Side-chain swaps in a minibinder against the molecular chaperone Tir

The target is the molecular chaperone Tir from Deinococcus, possibly a single domain of it.

Target sequence: MDDLLPYSPETHVLWNSYATAAMSFLIEEGLEPWLDEEADVLFRHEDELYVLATHTADAQAFQLVHLPLFFIPGNLSRLLVHEAVAYAQQQVRVGRLIVLETHVNIEVTHLLPNQDAWRSVLWKSLDALVALRRAFQSRLEMAAN

Starting binder, 63 residues: DVQDAIRQLRKMARSGEIDFLEEVIAGAKWLLEQGMDEEAREKAERIIREAEKELERRRREER

The two are predicted to dock like this:
């Protein structure tokens, strides 16, 4: 953890055993993760940001989120957004795009069989997020023409 | 929903990466244009101020 400081009082719970293990694993994998004030682990991958939801302290309730949001401007058809979601979901079987009021969230969730399985699904989950985002954006860009 | 977006933008702002700071500022300004309650507005405006301050600091160090 490189933010130099002993954490402020609101971040003194930054490390639970899951968060600590995730930090170590991501460092070993060559990523540069950091722990935020909510006890989540963040990292950069291929110019995007991701959150591993370690604040739950439950390694069996795996959640990996693409952090930058896709905002839905008022002039973008919501039917088109849902169509692009369906297209992306046909391409990528793992993960989901969730259409919300102002934006679309992109995430992968797993219920895992033990405390250690999250390591084995991390990279494939990350690859799925990358593929979902690309398929979704590509379909929207095609429609814009 | 707005609160979810604000929470995620705050995480991006705390990343410290210069290219994400610009994205955070743009996203928060976009959310403000959509309208929101006063509490959410204050959070979005704080995110913008903090991100602009950090961006300015980074640009000074860049020469």
């Amino acid at each position: 953890m490189d933010d130099l400081l002993p954490y402020s009082p609101e971040t003194h719970v930054l490390w639970n055993s899951y968060a600590t293990a995730a930090m170590s694993f991501l460092i070993e994998e060559g990523l540069e993760p950091w722990l935020d004030e909510e006890a989540d682990v963040l990292f950069r991958h291929e110019d995007e940001l991701y959150v591993l939801a370690t604040h739950t302290a439950d390694a069996q309730a795996f959640q990996l989120v693409h952090l930058p949001l896709f905002f839905i401007p008022g002039n973008l058809s919501r039917l088109l957004v849902h169509e692009a979601v369906a297209y992306a979901q046909q391409q990528v079987r793992v993960g989901r795009l969730i259409v919300l009021e102002t934006h679309v969230n992109i995430e992968v969730t797993h219920l895992l069989p033990n405390q250690d399985a999250w390591r084995s699904v991390l990279w494939k989950s990350l690859d799925a997020l990358v593929a979902l985002r690309r398929a979704f954006q590509s379909r929207l860009e095609m429609a814009a023409n | 929903d707005v609160q979810d977006a604000i929470r995620q933008l705050r995480k991006m702002a705390r990343s410290g990466e210069i290219d994400f700071l610009e994205e955070v500022i743009a996203g928060a300004k976009w959310l403000l244009e959509q309208g929101m309650d006063e509490e959410a507005r204050e959070k979005a405006e704080r995110i913008i101020r903090e991100a602009e301050k950090e961006l300015e600091r980074r640009r000074r160090e860049e020469r």

All structures and effects on binding described here come from computation, and none has been measured in an experiment.

Step 1 makes the double swap L9F/R14Q in the binder's first helix, where L9 rests against target F71 and R14 forms a salt bridge with target E37. The pair is predicted to reduce affinity. F9 reaches target L69 as well as F71, and Q14 keeps a hydrogen bond to E37. Either the extra bulk or the lost charge pairing could be responsible, so the starting design remains the incumbent, the best design so far.

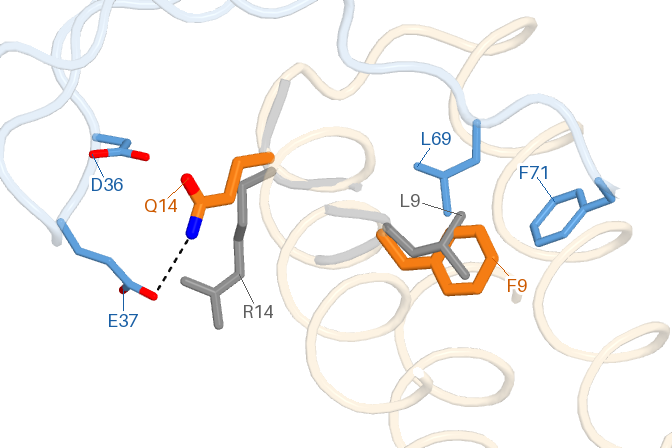
L9F/R14Q near target D36, E37, L69 and F71, with old side chains in gray, new ones in orange and target residues in blue. Each close-up shows one of several predicted models, with close polar atoms joined by dashes; the text follows the consensus of the predictions, so the two can differ.

Step 2 tests A5F, replacing a helix 1 alanine that only grazes target L69, F71 and H103. Carrying this swap, the binder forms a weaker predicted interaction than the incumbent does. F5 meets target P68, F71 and H103, but binder Q8 loses target L69, and binder W30 and L31 both lose F71. The ring seems to displace its neighbors, and it is discarded.

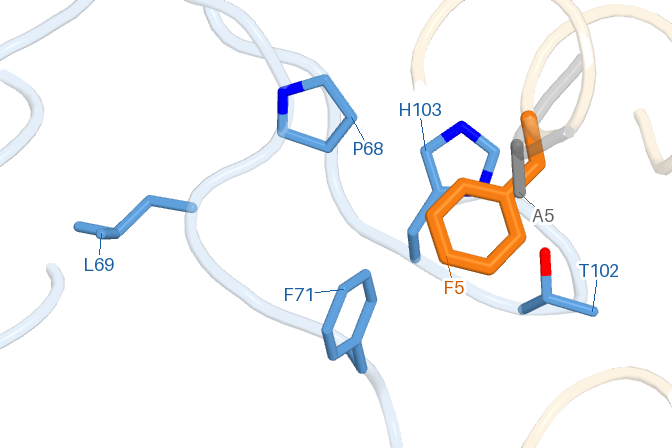
A5F with target P68, L69, F71, T102 and H103.

Step 3 makes I47L in helix 3, where the isoleucine has no lasting contact with the target. The mutant is expected to bind more avidly than the incumbent, and takes its place. L47 also stays clear of the target, so contacts do not explain the gain. Leucine generally suits a helix better than isoleucine and may help the binder's own fold.

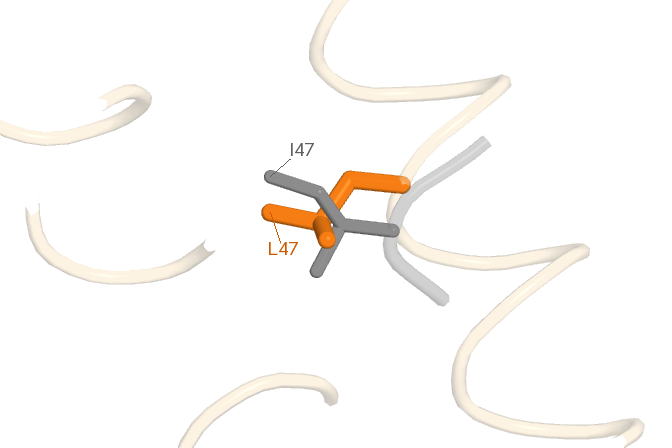
I47L, with no target residue close enough to be drawn.

Step 4 combines R7Q/R14A in helix 1, removing arginines that form salt bridges with target E38 and E37, respectively. Following these swaps, the modelled binding is about as strong as before. Q7 hydrogen-bonds to E38, A14 loses contact, and binder L9 picks up target L69. Neither salt bridge appears essential, perhaps because water competes for such charges. The incumbent is unchanged.

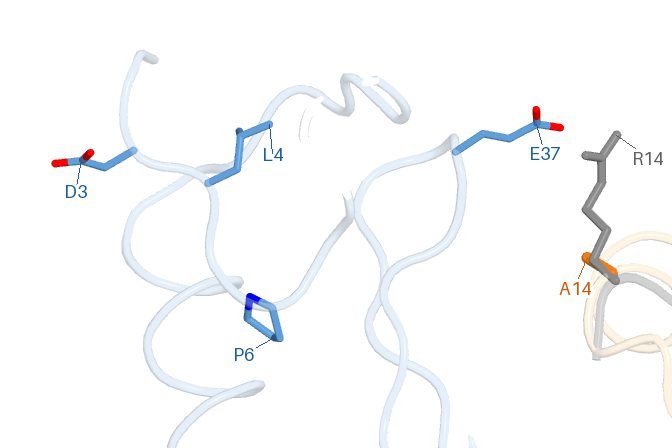
R14A with target D3, L4, P6 and E37.

Step 5 introduces M12I/F20I. In helix 1, M12 lies against target L49, L67 and P68, while F20 in helix 2 lies against target R44, E48 and L49. With both swaps in the binder, predicted affinity falls sharply, and they are dropped. The complex cannot be modelled reliably, so no new contacts can be assigned. Short, branched isoleucines may fail to cover the surface around L49, though the loss cannot be traced to either one.

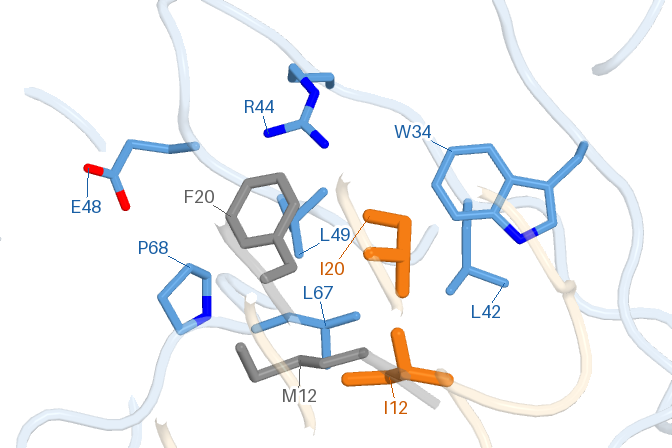
M12I/F20I with target W34, L42, R44, E48, L49, L67 and P68.

Step 6 tries Q8F/M12F/R14M in helix 1. Q8 touches target L67 and L69, M12 touches target L49, L67 and P68, and R14 pairs with target E37. If these swaps are made, binding is likely to be far poorer. Again the binder has no dependable placement, and the incumbent stays. Both this step and the previous one put a less flexible side chain at position 12, which suggests a restrictive site without proving it.

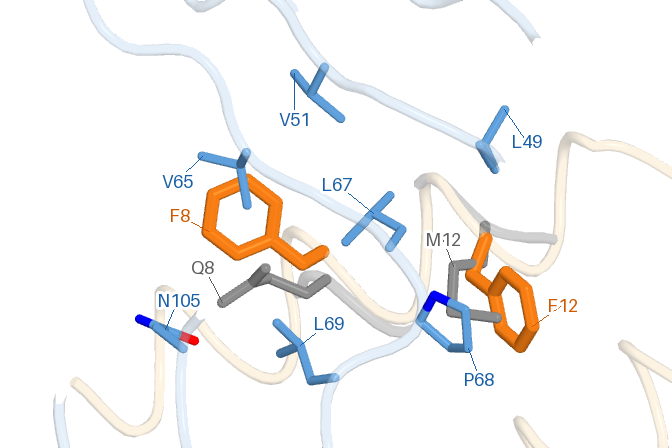
Q8F/M12F with target L49, V51, V65, L67, P68, L69 and N105.

Step 7 makes W30F/E50D. In helix 2, W30 covers target F71, I72 and P73, and in helix 3, E50 sits near the like charge of target D3. The pair is predicted to enhance affinity and becomes the incumbent. F30 covers the same nonpolar loop with a smaller ring, while D50 touches target L4 and is no longer close to D3. A neater ring fit, reduced repulsion or both could account for the gain.

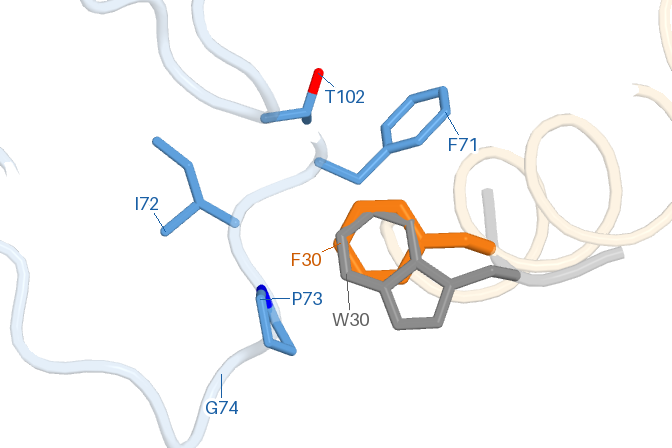
W30F with target F71, I72, P73, G74 and T102.

Step 8 tests E17V/E62A. E17, in the loop after helix 1, forms a salt bridge with target R44, whereas E62 at the end of helix 3 makes no persistent contact. Carrying both swaps, the binder roughly matches the incumbent in predicted strength. V17 leans against R44, and A62 stays away from the target. Binder R10 gains a salt bridge with target E37 and binder K11 reaches target L42, which may offset the lost pairing. Neither swap is kept.

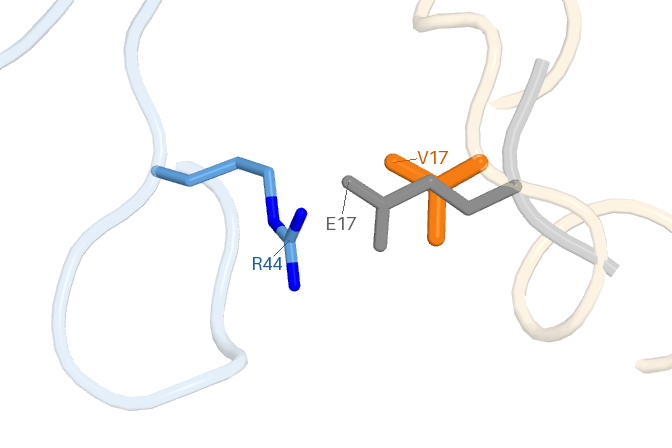
E17V with target R44.

Step 9 applies R7Y/Q8T/F30W. Beforehand, R7 pairs with target E38, Q8 touches target L67, and F30 covers target F71, I72 and P73. The mutant should, by prediction, bind less avidly than the incumbent and is set aside. Y7 lies along E38 and hydrogen-bonds to it, T8 adds target L69, and W30 adds target T102. Binder D1 also gains contact with target E101 and T102. These added contacts do not explain the decline. It fits a preference for phenylalanine at position 30, but the other swaps may contribute.

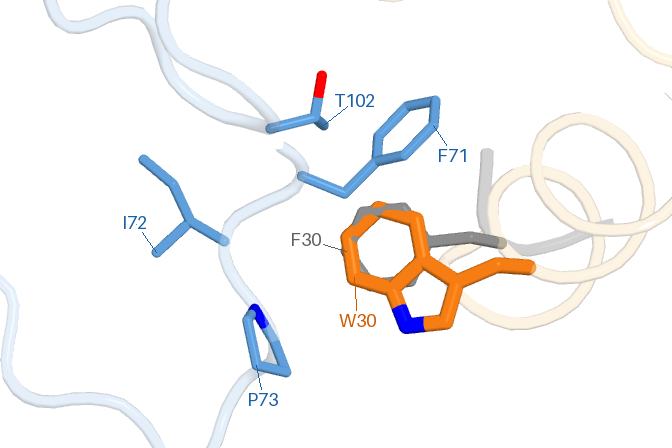
F30W with target F71, I72, P73 and T102.

Step 10 makes Q8F/R14K. Q8 touches target L67, while R14 bridges to target E37, rests on L4 and hydrogen-bonds to the backbone of D3. Following the swaps, predicted binding is about as strong as before, and the incumbent stands. F8 spreads over target V65, L67 and L69, K14 only brushes E37, and binder R7 gains a salt bridge with target D40. Gains and losses may cancel. Since phenylalanine is tolerated at position 8 here, it is less likely to have caused the collapse in step 6.

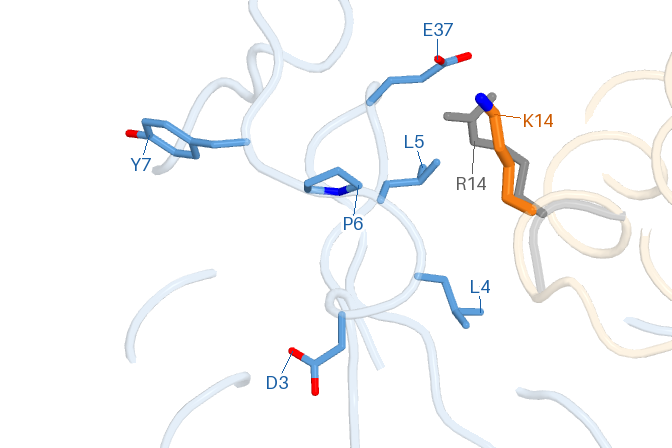
R14K with target D3, L4, L5, P6, Y7 and E37.

Step 11 tests D1Y at the binder's N-terminus, where the aspartate touches target L100 and lies near the like charge of target E101. With tyrosine in place, computed affinity falls, and the swap is rejected. Y1 still touches L100, but binder D50 now approaches the negative charge of target D3. One repulsion may have been traded for another through a small shift of the binder.

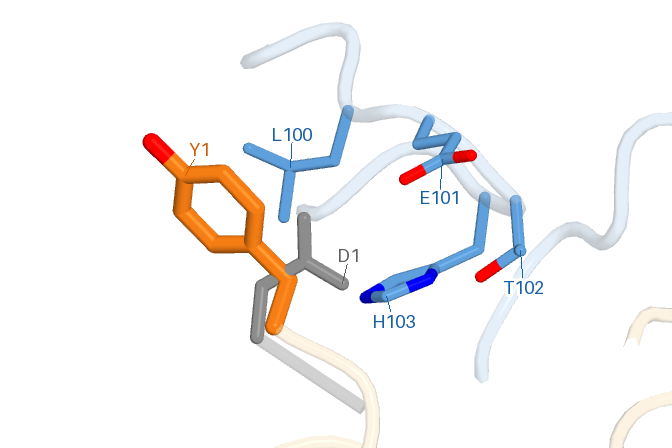
D1Y with target L100, E101, T102 and H103.

Step 12 makes R57K in helix 3, at an arginine with no regular target partner. If this swap is made, binding is likely to be comparable. K57 has no partner either, and an exchange that preserves charge outside the interface would be expected to matter little. The incumbent is retained.

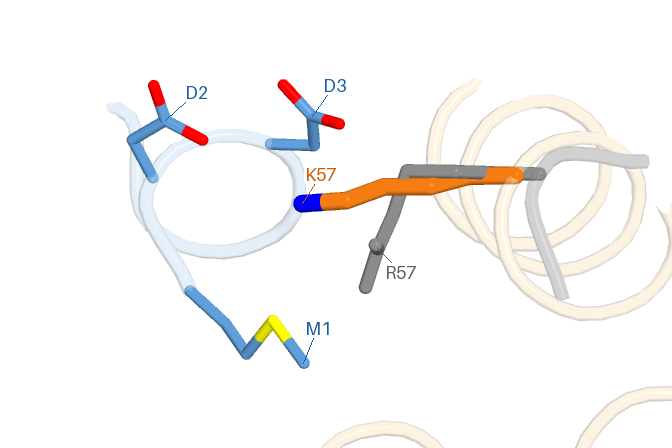
R57K with target M1, D2 and D3.

Step 13 tries Q8M, replacing the helix 1 glutamine that rests on target L67. The swap is predicted to be affinity-neutral and is not adopted. M8 touches both L67 and L69 of the target. As in step 10, a more hydrophobic residue widens the contact without a clear benefit, suggesting that this position is fairly permissive.

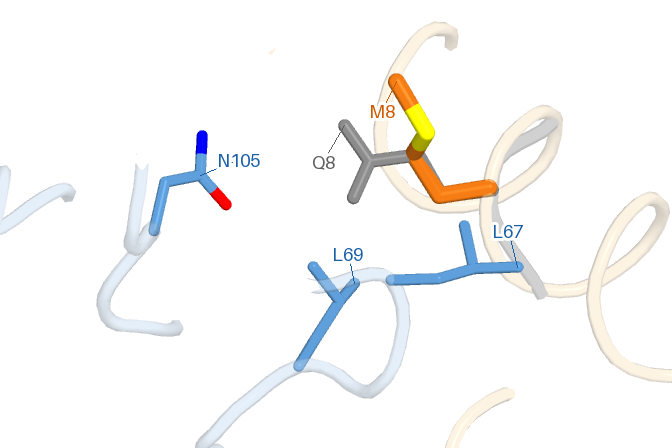
Q8M with target L67, L69 and N105.

Step 14 makes F30L, changing the helix 2 ring that covers target F71, I72 and P73. Carrying leucine, the binder forms a weaker modelled interaction than the incumbent, which stays. L30 holds only F71, and binder Q8's helix 1 neighbor M12 loses target L49, although binder R10 gains a salt bridge with target E37. Leucine appears too small to span the loop that both aromatic residues cover.

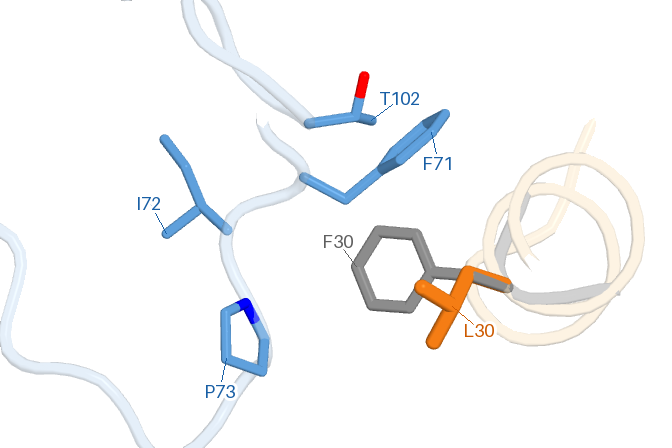
F30L with target F71, I72, P73 and T102.

Step 15 tests R10L in helix 1, where the arginine lies against target L4. The mutant is expected to bind much as the incumbent does and is not carried forward. L10 makes only glancing contact with L4, while binder E17 settles against target R44. The arginine seems to contribute little, even beside this acidic stretch of the target.

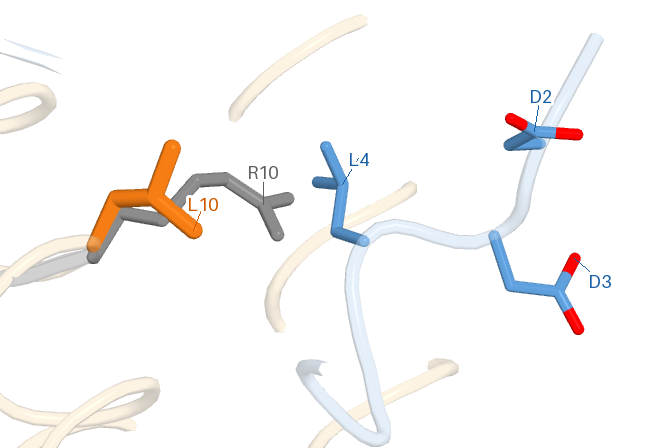
R10L with target D2, D3 and L4.

Step 16 combines K11L/R46Y/A51V. In helix 1, K11 forms salt bridges with target D36, E38 and D40 and touches L67. In helix 3, R46 pairs with target D2 and A51 skims target L4. Following these swaps, the binder is predicted to bind far more weakly, and all are discarded.

L11 lies against target D36, L42 and L67, Y46 hardly reaches D2, and V51 loses contact. Binder R7 gains a salt bridge with target D40, and binder Q8 a hydrogen bond to the backbone of target L67. A plausible cause of the loss is that leucine covers an acidic cluster without balancing its charge, but K11L is not tested alone.

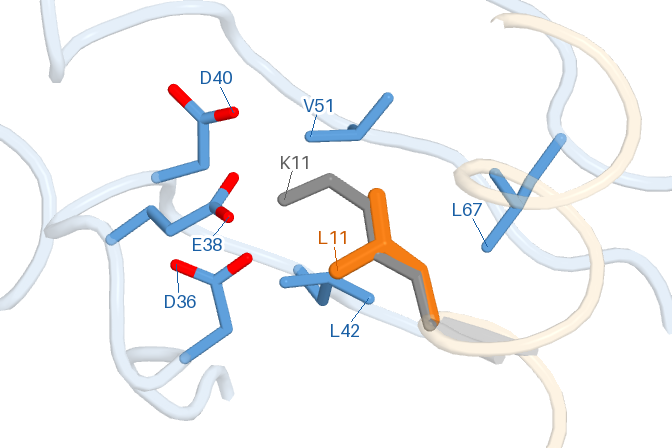
K11L with target D36, E38, D40, L42, V51 and L67.

Step 17 makes M12Q/R57K/E62A. M12 sits against target L49, L67 and P68, and the two helix 3 residues have no stable contacts. With these swaps in the binder, predicted affinity rises, and the variant becomes the incumbent. Q12 keeps the methionine's partners, binder F20 gains target P68, and K57 and A62 remain outside the interface.

R57K was neutral alone, as was E62A alongside E17V, so M12Q is a likely contributor, though it is not isolated. Glutamine is flexible and close to methionine in length, and may fit where isoleucine and phenylalanine do not.

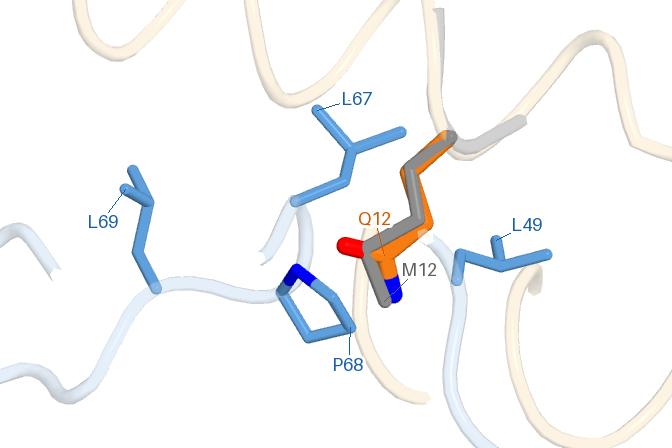
M12Q with target L49, L67, P68 and L69.

Step 18 introduces A5M/R10G/D50Y. A5 lightly contacts target L69 and H103, R10 lightly contacts target L4, and D50 rests on that same leucine. If these swaps are made, binding is likely to be poorer, so the incumbent stays. M5 presses against L69 and H103, G10 loses contact, and Y50 only grazes target P6. Binder D1 moves away from the charge of target E101, but binder Q8 loses L69 and F30 loses target I72. The pattern resembles the crowding seen with A5F, although glycine may also weaken helix 1.

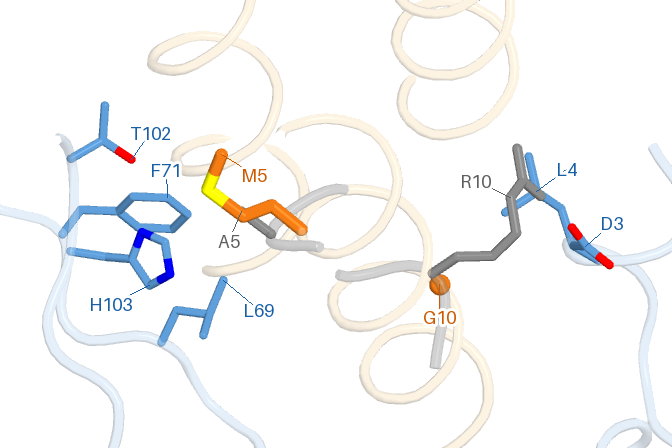
A5M/R10G with target D3, L4, L69, F71, T102 and H103.

Step 19 tests D1E, lengthening the N-terminal residue that touches target L100 near the like charge of E101. The swap is predicted to leave affinity about the same and is not kept. E1 has no sustained contact, while binder Q34 gains target T102. Any relief from repulsion may be balanced by the loss of L100.

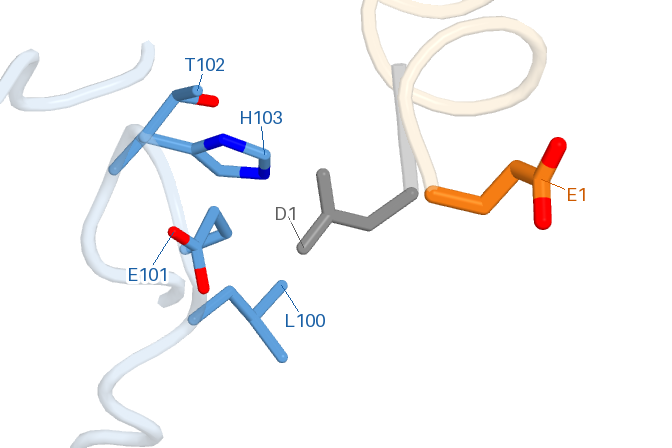
D1E with target L100, E101, T102 and H103.

The best design overall is the one from step 17, carrying M12Q/W30F/I47L/E50D/R57K/E62A. Its interface is modelled with confidence, and it is predicted to bind far better than the starting design.

Final binder: DVQDAIRQLRKQARSGEIDFLEEVIAGAKFLLEQGMDEEAREKAERLIRDAEKELEKRRREAR

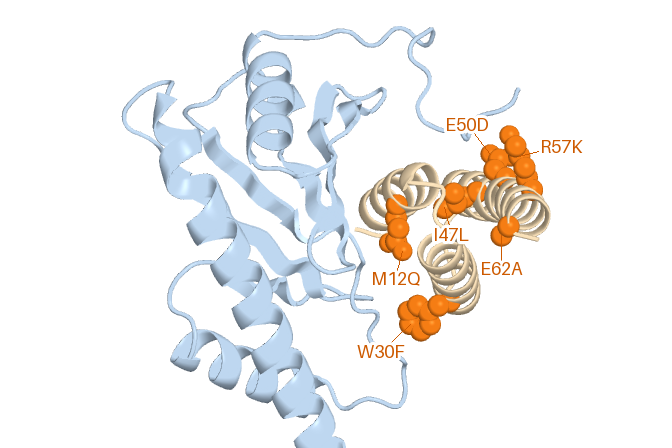
The final complex, with the target in pale blue, the binder in pale orange and side chains that differ from the start as orange spheres.

For this target, the predictions favor a binder that covers two largely nonpolar patches and places a positive charge at the acidic cluster. The loop of target F71, I72 and P73 suits an aromatic ring at binder position 30, with phenylalanine in the best design and L9 and L31 alongside on F71. The patch around target L49, L67 and P68 suits a slender, flexible residue such as glutamine at binder position 12, next to the ring of F20. Binder K11 appears worth preserving for target D36, E38 and D40. The evidence for positions 11, 12 and 20 comes from combined swaps and is therefore less direct.

Elsewhere, the predictions favor a small residue at binder position 5 and leucine at 47, and aspartate at 50 may help by staying clear of target D3. Binder positions 7, 8, 10, 14 and 17 tolerate some substitutions with little predicted effect. The changes to avoid are bulk at position 5, tyrosine at 1 and leucine at 30, and probably also branched or aromatic residues at 12 and loss of the charge at 11. Added contacts alone are a poor guide, particularly when a larger side chain pushes its neighbors off the target.